Engineer: What surface does the binder cover on this target, a bacterial short subunit dehydrogenase?
Target: MSKVWFITGSSRGLGREFVEAALSRGDKVAATARSAASLDDFVTKYGDAVLPLALDVTDKAAVFASVNRAKEHFGRLDVIVNNAGYAQIGAVEELSEQQLRDQMETNFFGAFWVVQAALPHLRAQGSDTQEISRRAQGDF
Starting binder: MRVVEFTEETAEGIVYHVLIIRVEDENGRRVYFVALTYFFPPDADPDAIRRFLDDDRPSDSTRRVERRIAREPIELIDELDEER

Predicted starting complex, target first:
Amino acid sequence: MSKVWFITGSSRGLGREFVEAALSRGDKVAATARSAASLDDFVTKYGDAVLPLALDVTDKAAVFASVNRAKEHFGRLDVIVNNAGYAQIGAVEELSEQQLRDQMETNFFGAFWVVQAALPHLRAQGSDTQEISRRAQGDF
Amino acid sequence: MRVVEFTEETAEGIVYHVLIIRVEDENGRRVYFVALTYFFPPDADPDAIRRFLDDDRPSDSTRRVERRIAREPIELIDELDEER
């Protein structure tokens, strides 16, 4: 009934709306942001239902530590929200090399580390891996 | 495994893409992955994109869209959790 959420990018915008929506209905949230201070109002309002975590999703070791901390703290994880991706639809020649690298760091590796940390190492016959790859291709 | 996705587009042409994947964990419990991606049109001003991504006080209309989009996955997950 009550669920435990892990939500990245929680300091503003859509990420904050996810955190508020989950907490306001009585769920528990591990909320991440680059600065944990940006989450202080959630702690004031919702107390022990929220676990604030400072996290840069591009830092693989930090992502794994944060997900493990959340699972240890609440005893389970039910919903993982990756709220850090963006893309600009356009001709490839309009992107600088640095812009492309930045998008790949955020969209692919940040999201990938969160998924990899949240699931125990995938041991099923690649069905989850195959499905994730198919959806990523669809975003061309 | 169940996969559900949807999009919402703002008047400015920004597309919010939501992907929900239901899997069973090693104990047979259902675990949900939600992936959120913003798509900006090709002619969007890079500074406007940065401001959108950094904005901690969005307009009332933007907040209304985001509140709706945040609520829909919660409702969908509840429905998916009740499926056989």

Analyst: It covers an exposed strand and the neighbouring helices. The binder's third strand pairs with the target backbone between Asp78 and Ile89. Its second helix lies over target Leu14, Phe18 and Trp5 and forms salt bridges with Lys3 and Arg25. All structures and binding verdicts here come from computation, not experiment.

Engineer: With the starting binder as the incumbent, how does V23K/A44L/I74K fare?

Analyst: It is predicted to weaken binding greatly. Binder Lys74 gains a salt bridge to target Asp27 but leaves Ala21, and position 44 loses its backbone hydrogen bond to target Gln88. The pose shifts and some strand pairing goes, which may outweigh the new bridge.

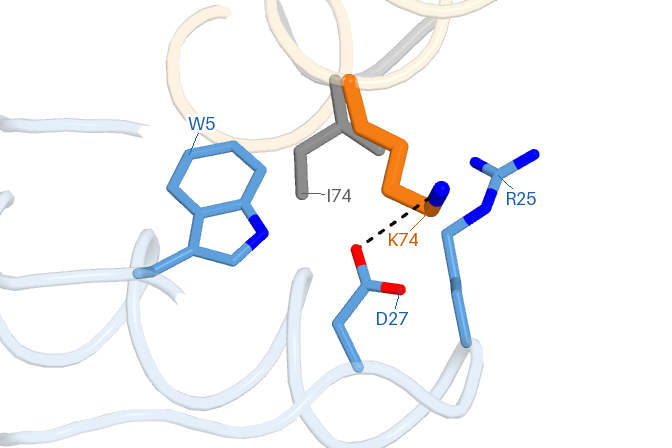
I74K beside target Trp5, Arg25 and Asp27, with the old side chain gray, the new one orange and target residues blue. Each close-up shows one of several predicted models, with close polar atoms joined by dashes; the text follows the consensus of the predictions, so the two can differ.

Engineer: What about N27R/V31L/I74L?

Analyst: This candidate comes out ahead in the prediction and becomes the incumbent. Where binder Val31 only grazed the target, the longer Leu31 rests against Leu77, Asp78, Ala118 and Leu122. Binder Leu74 keeps isoleucine's partners, and Arg27 hardly reaches the target. Added hydrophobic burial at 31 is a plausible cause, though the mutations come together and the pose moves.

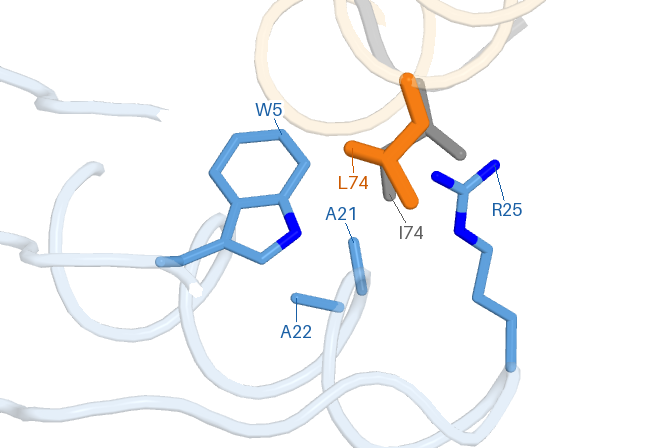
I74L among target Trp5, Ala21, Ala22 and Arg25.

Engineer: And E5K/F40E/D81E?

Analyst: Predicted binding is essentially unchanged, so the incumbent stays. Binder position 40 trades packing against target Gln88 for hydrogen bonds to the Gly90 and Ala91 backbone. Binder Glu81 touches target Lys3 without the former salt bridge, and position 5 has no lasting contact. Gains and losses may cancel.

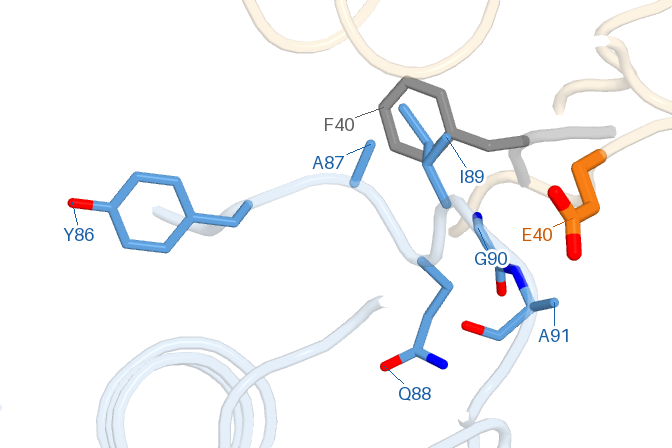
F40E along target Tyr86 to Ala91.

Engineer: How does P42N/D55P/L74F compare?

Analyst: It falls far behind in the prediction. Binder Phe74 adds target Ala22 to its contacts, and Asn42 hydrogen-bonds to target Gly90. However, binder Pro55 lacks aspartate's hydrogen bond to target Gly13, and binder Asp78 loses its bridge to target Lys3. Moving a proline could also strain the loops, but no single cause stands out.

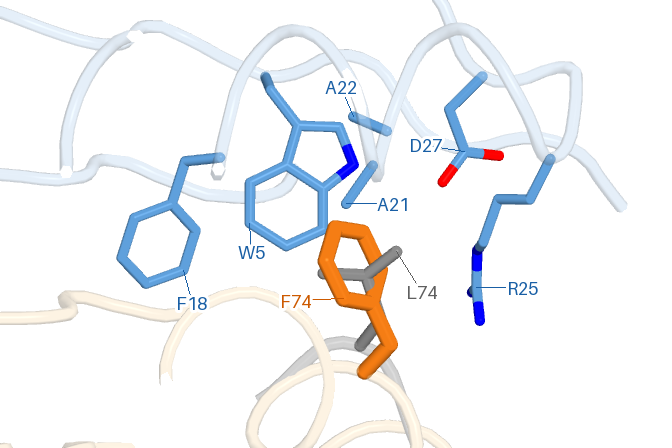
L74F near target Trp5, Ala21, Ala22 and Arg25.

Engineer: What happens with D25E/L31N/F33N?

Analyst: Predicted binding is sharply reduced. Binder Leu31 and Phe33 covered target Ile80, Val115, Ala118 and Leu122, whereas the asparagines make only glancing contacts, and Glu25 makes no stable one. Small polar side chains probably leave this greasy patch poorly covered.

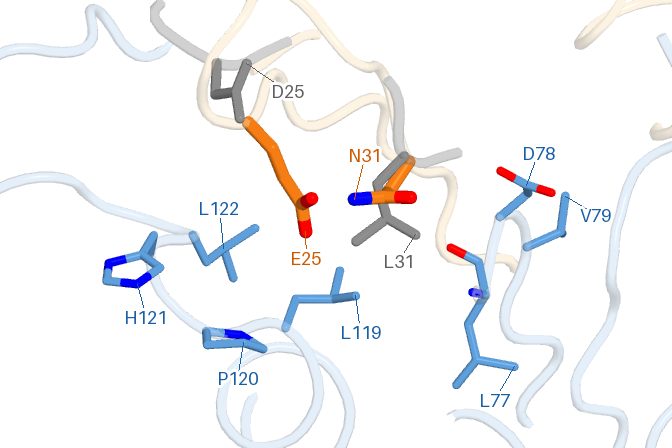
L31N and D25E near target Leu77, Asp78 and Leu122.

Engineer: And L31R/L36F/F40Y?

Analyst: That is expected to be a much weaker binder. Binder Arg31 forms a salt bridge with target Asp78, but leaves Ala118 and approaches the like-charged Arg76. Binder Phe36 adds target Val81, while Tyr40 retains target Gln88. Repulsion and lost hydrophobic packing may contribute to the drop.

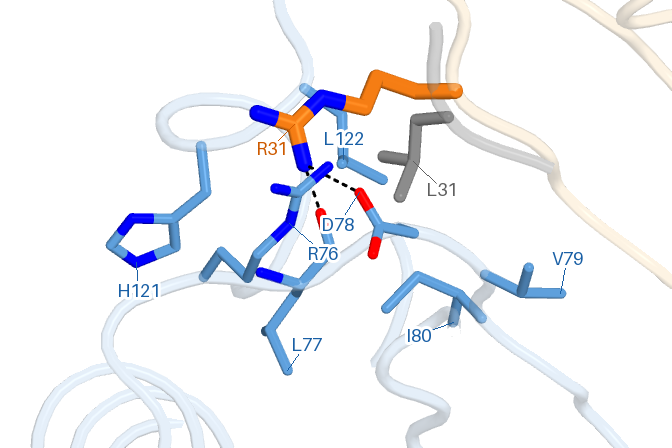
L31R beside target Arg76, Leu77, Asp78 and Leu122.

Engineer: What does V4S/R29H/L74R do?

Analyst: It comes out about level in the prediction, and the incumbent stands. Binder positions 4 and 29 contribute little contact either way. Binder Arg74 leaves target Ala21 and sits near positive Arg25, but keeps Trp5, bridges to Asp27 and hydrogen-bonds to the Met1 backbone. This site can apparently accommodate a charge.

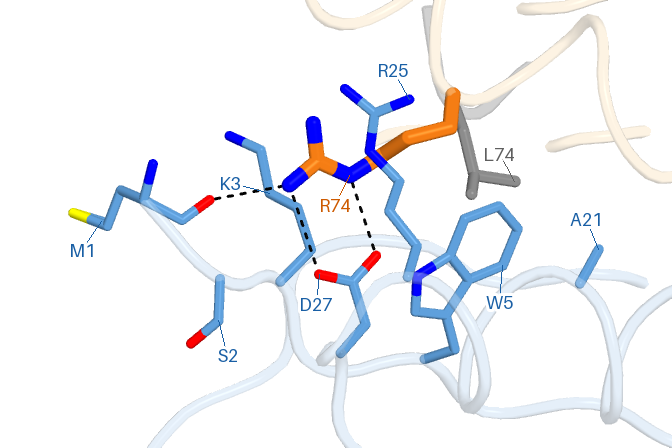
L74R among target Met1, Trp5, Arg25 and Asp27.

Engineer: How about L19F/D55G/S59D?

Analyst: Predicted binding is improved, making this the incumbent. Binder Phe19 reaches target Met104, where leucine had no stable contact. Binder Gly55 gives up packing against target Arg12 and the hydrogen bond to Gly13, and Asp59 stays clear of the target. Binder Phe40 gains backbone pairing with target Gln88. The aromatic contact or a more flexible loop could help, but neither is isolated.

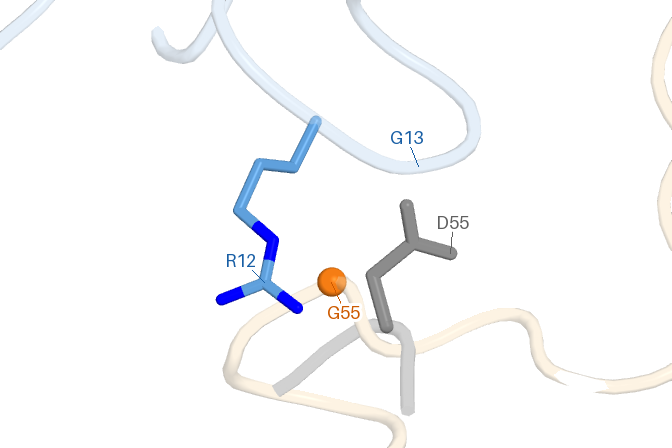
D55G beside target Arg12 and Gly13.

Engineer: What of Y32H/D56E/A70V?

Analyst: It is predicted to weaken binding substantially. Binder His32 keeps tyrosine's contacts and adds a hydrogen bond to target Asp78, Val70 still meets target Glu17 and Phe18, and Glu56 has no steady partner. Yet the pose shifts, breaking binder contacts with target Met104, Phe108 and Leu119. Valine may be too bulky where alanine fitted.

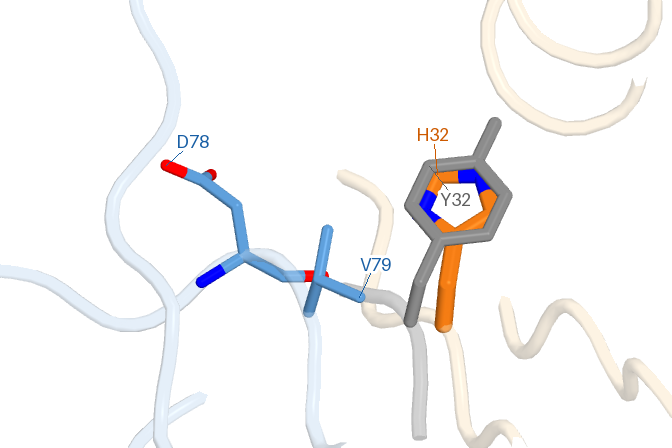
Y32H beside target Asp78 and Val79.

Engineer: And Y32H/A35T/I77V?

Analyst: This one comes out behind in the prediction. Binder His32 behaves as before, Thr35 still only brushes target Asn82, and Val77 retains target Lys3 and Val79. Elsewhere, hydrogen bonds to target Tyr86 and Asn107 disappear. The local contacts do not explain the result.

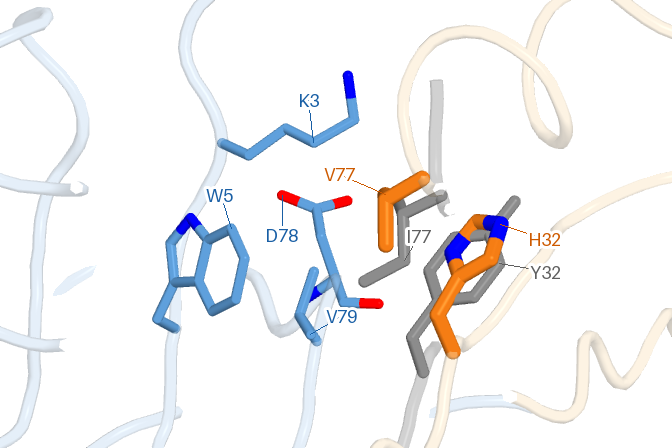
Y32H and I77V near target Lys3, Trp5, Asp78 and Val79.

Engineer: How does E26I/Y32Q/F33I turn out?

Analyst: Predicted binding is greatly reduced. Binder Gln32 preserves the strand pairing, and Ile26 loses only marginal contacts. Binder Ile33 keeps target Val115 but misses Ile80, which phenylalanine covered. As with asparagine, a smaller side chain may underfill this site.

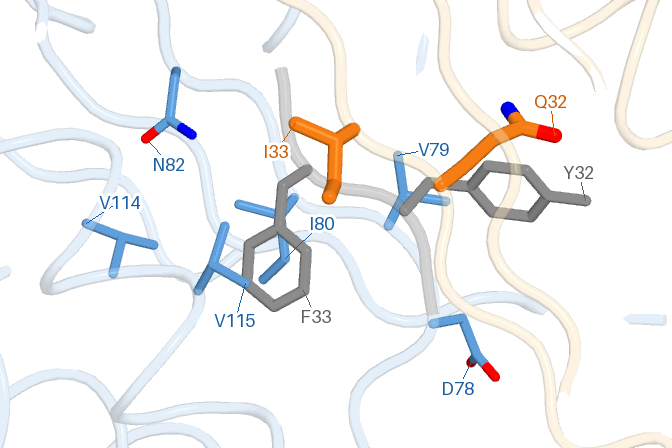
Y32Q and F33I near target Asp78, Val79, Ile80 and Val115.

Engineer: What about Y16F/L31M/A70M?

Analyst: It is expected to be a far weaker binder. Binder Phe16 stays against target Leu14, which Met70 now also touches. Binder Met31 exchanges target Asp78 and Leu119 for Leu77 and Leu122. Backbone bonds to target Tyr86 and Gln88 vanish, so preserving hydrophobic character seems insufficient.

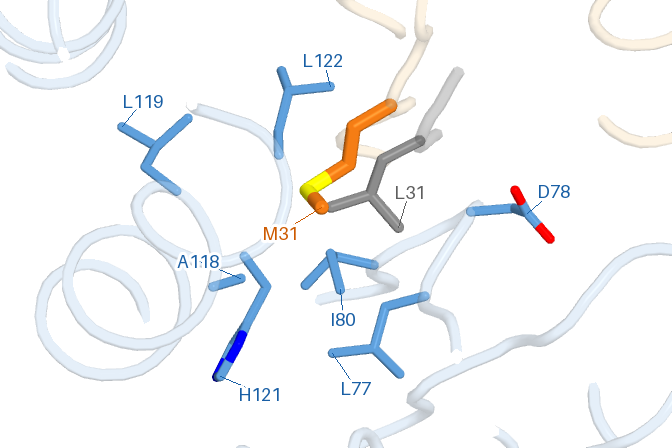
L31M among target Leu77, Ile80, Ala118, Leu119 and Leu122.

Engineer: And R29Y/A70T/D81V?

Analyst: The prediction puts it far behind. Binder Tyr29 removes a like-charge encounter with target Lys71 and meets Leu122, but Val81 forfeits the salt bridge to target Lys3. Binder Thr70 adds target Leu14. As in the Val70 candidate, the pose shifts away from target Met104, Phe108 and Leu119, hinting at crowding under the helix.

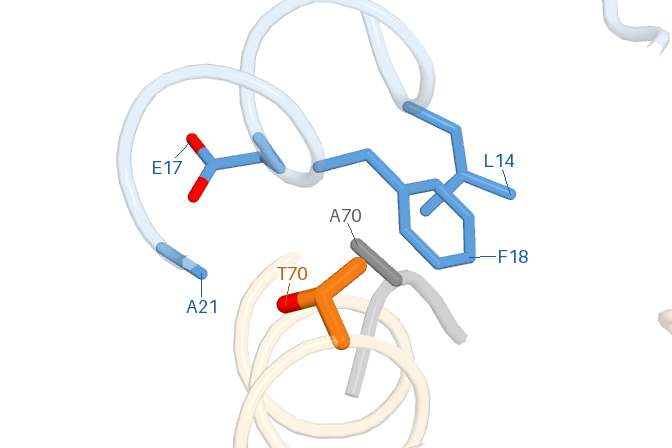
A70T against target Leu14, Glu17, Phe18 and Ala21.

Engineer: Where does V23W/A35Q/F40D land?

Analyst: It is predicted to weaken binding. Binder Trp23 keeps valine's partners, target Leu119 and Leu122, and Gln35 gains a hydrogen bond to target Asn82. Binder Asp40 bonds to target Ile89 but loses phenylalanine's backbone pairing with Gln88 and Gly90. Binder Tyr38 also unpairs, so a fraying strand may be responsible.

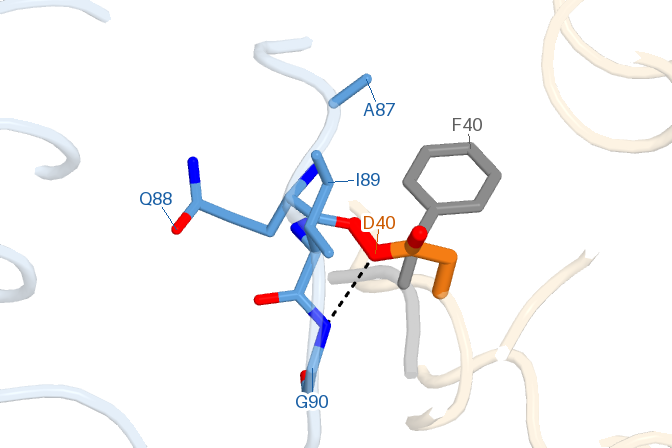
F40D along target Ala87 to Gly90.

Engineer: What does P41V/D54P/D78E give?

Analyst: Predicted binding is reduced. Binder Glu78 bridges only to target Arg25, whereas aspartate also engaged Lys3. Binder positions 41 and 54 make little contact before or after, though proline could distort the first helix. The pose shifts, losing contacts with target Met104, Asn107 and Phe108.

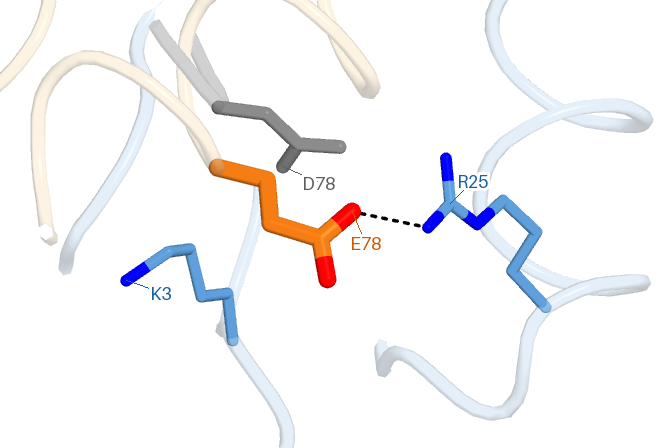
D78E beside target Lys3 and Arg25.

Engineer: And L36F/Y38F/A70E?

Analyst: It comes out far behind in the prediction, with no reliable pose from which to read new contacts. In the incumbent, binder Leu36 touches target Leu14, Tyr38 pairs with target Tyr86 and Gln88, and Ala70 meets target Glu17 and Phe18. A glutamate there might be repelled by Glu17, but that is conjecture.

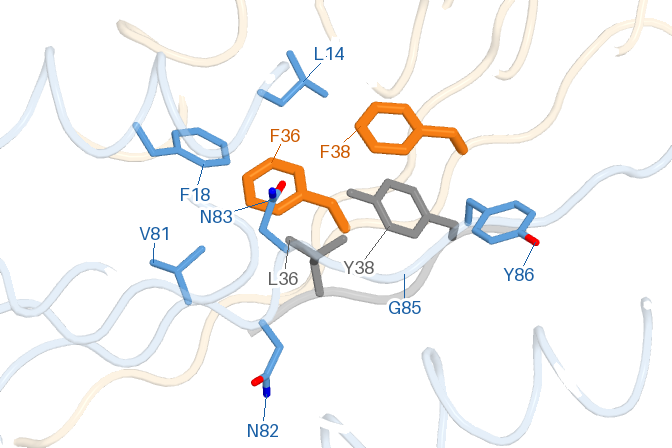
L36F and Y38F near target Leu14, Phe18, Asn82 and Tyr86.

Engineer: Which design is best overall?

Analyst: The incumbent carrying L19F/N27R/V31L/D55G/S59D/I74L, which has a confidently modelled interface and is expected to be a much stronger binder than the start.
Its sequence: MRVVEFTEETAEGIVYHVFIIRVEDERGRRLYFVALTYFFPPDADPDAIRRFLDGDRPDDSTRRVERRIAREPLELIDELDEER

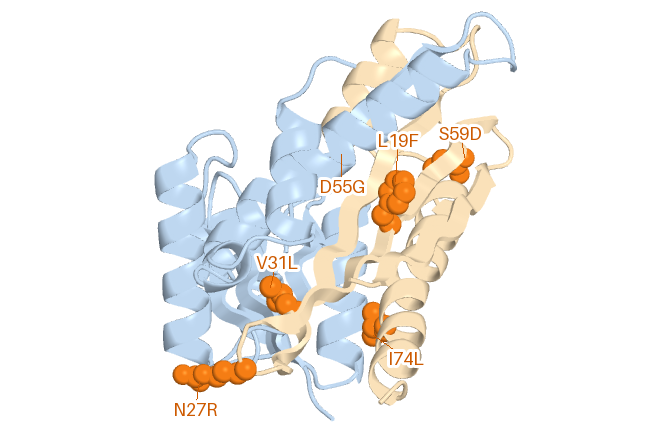
The final complex, with the target pale blue, the binder pale orange and side chains differing from the start as orange spheres.

Engineer: What does this target want from a binder?

Analyst: The predictions favor backbone pairing from binder Tyr32, Val34, Tyr38 and Phe40 along target Asp78 to Gly90. Beside it, they favor hydrophobic cover: binder Leu31 and Phe33 over target Ile80, Val115, Ala118 and Leu119, and binder Phe19 and Ile21 on target Met104 and Phe108. On the binder's second helix, they favor small Ala70 against target Phe18, Leu74 against target Trp5, though arginine appears tolerable, and aspartates at 78 and 81 facing target Lys3.

They discourage polar residues at binder 31, smaller ones at 33, larger ones at 70, and gaining a hydrogen bond or salt bridge at the expense of strand pairing. Because the mutations always come in groups, each preference remains an inference.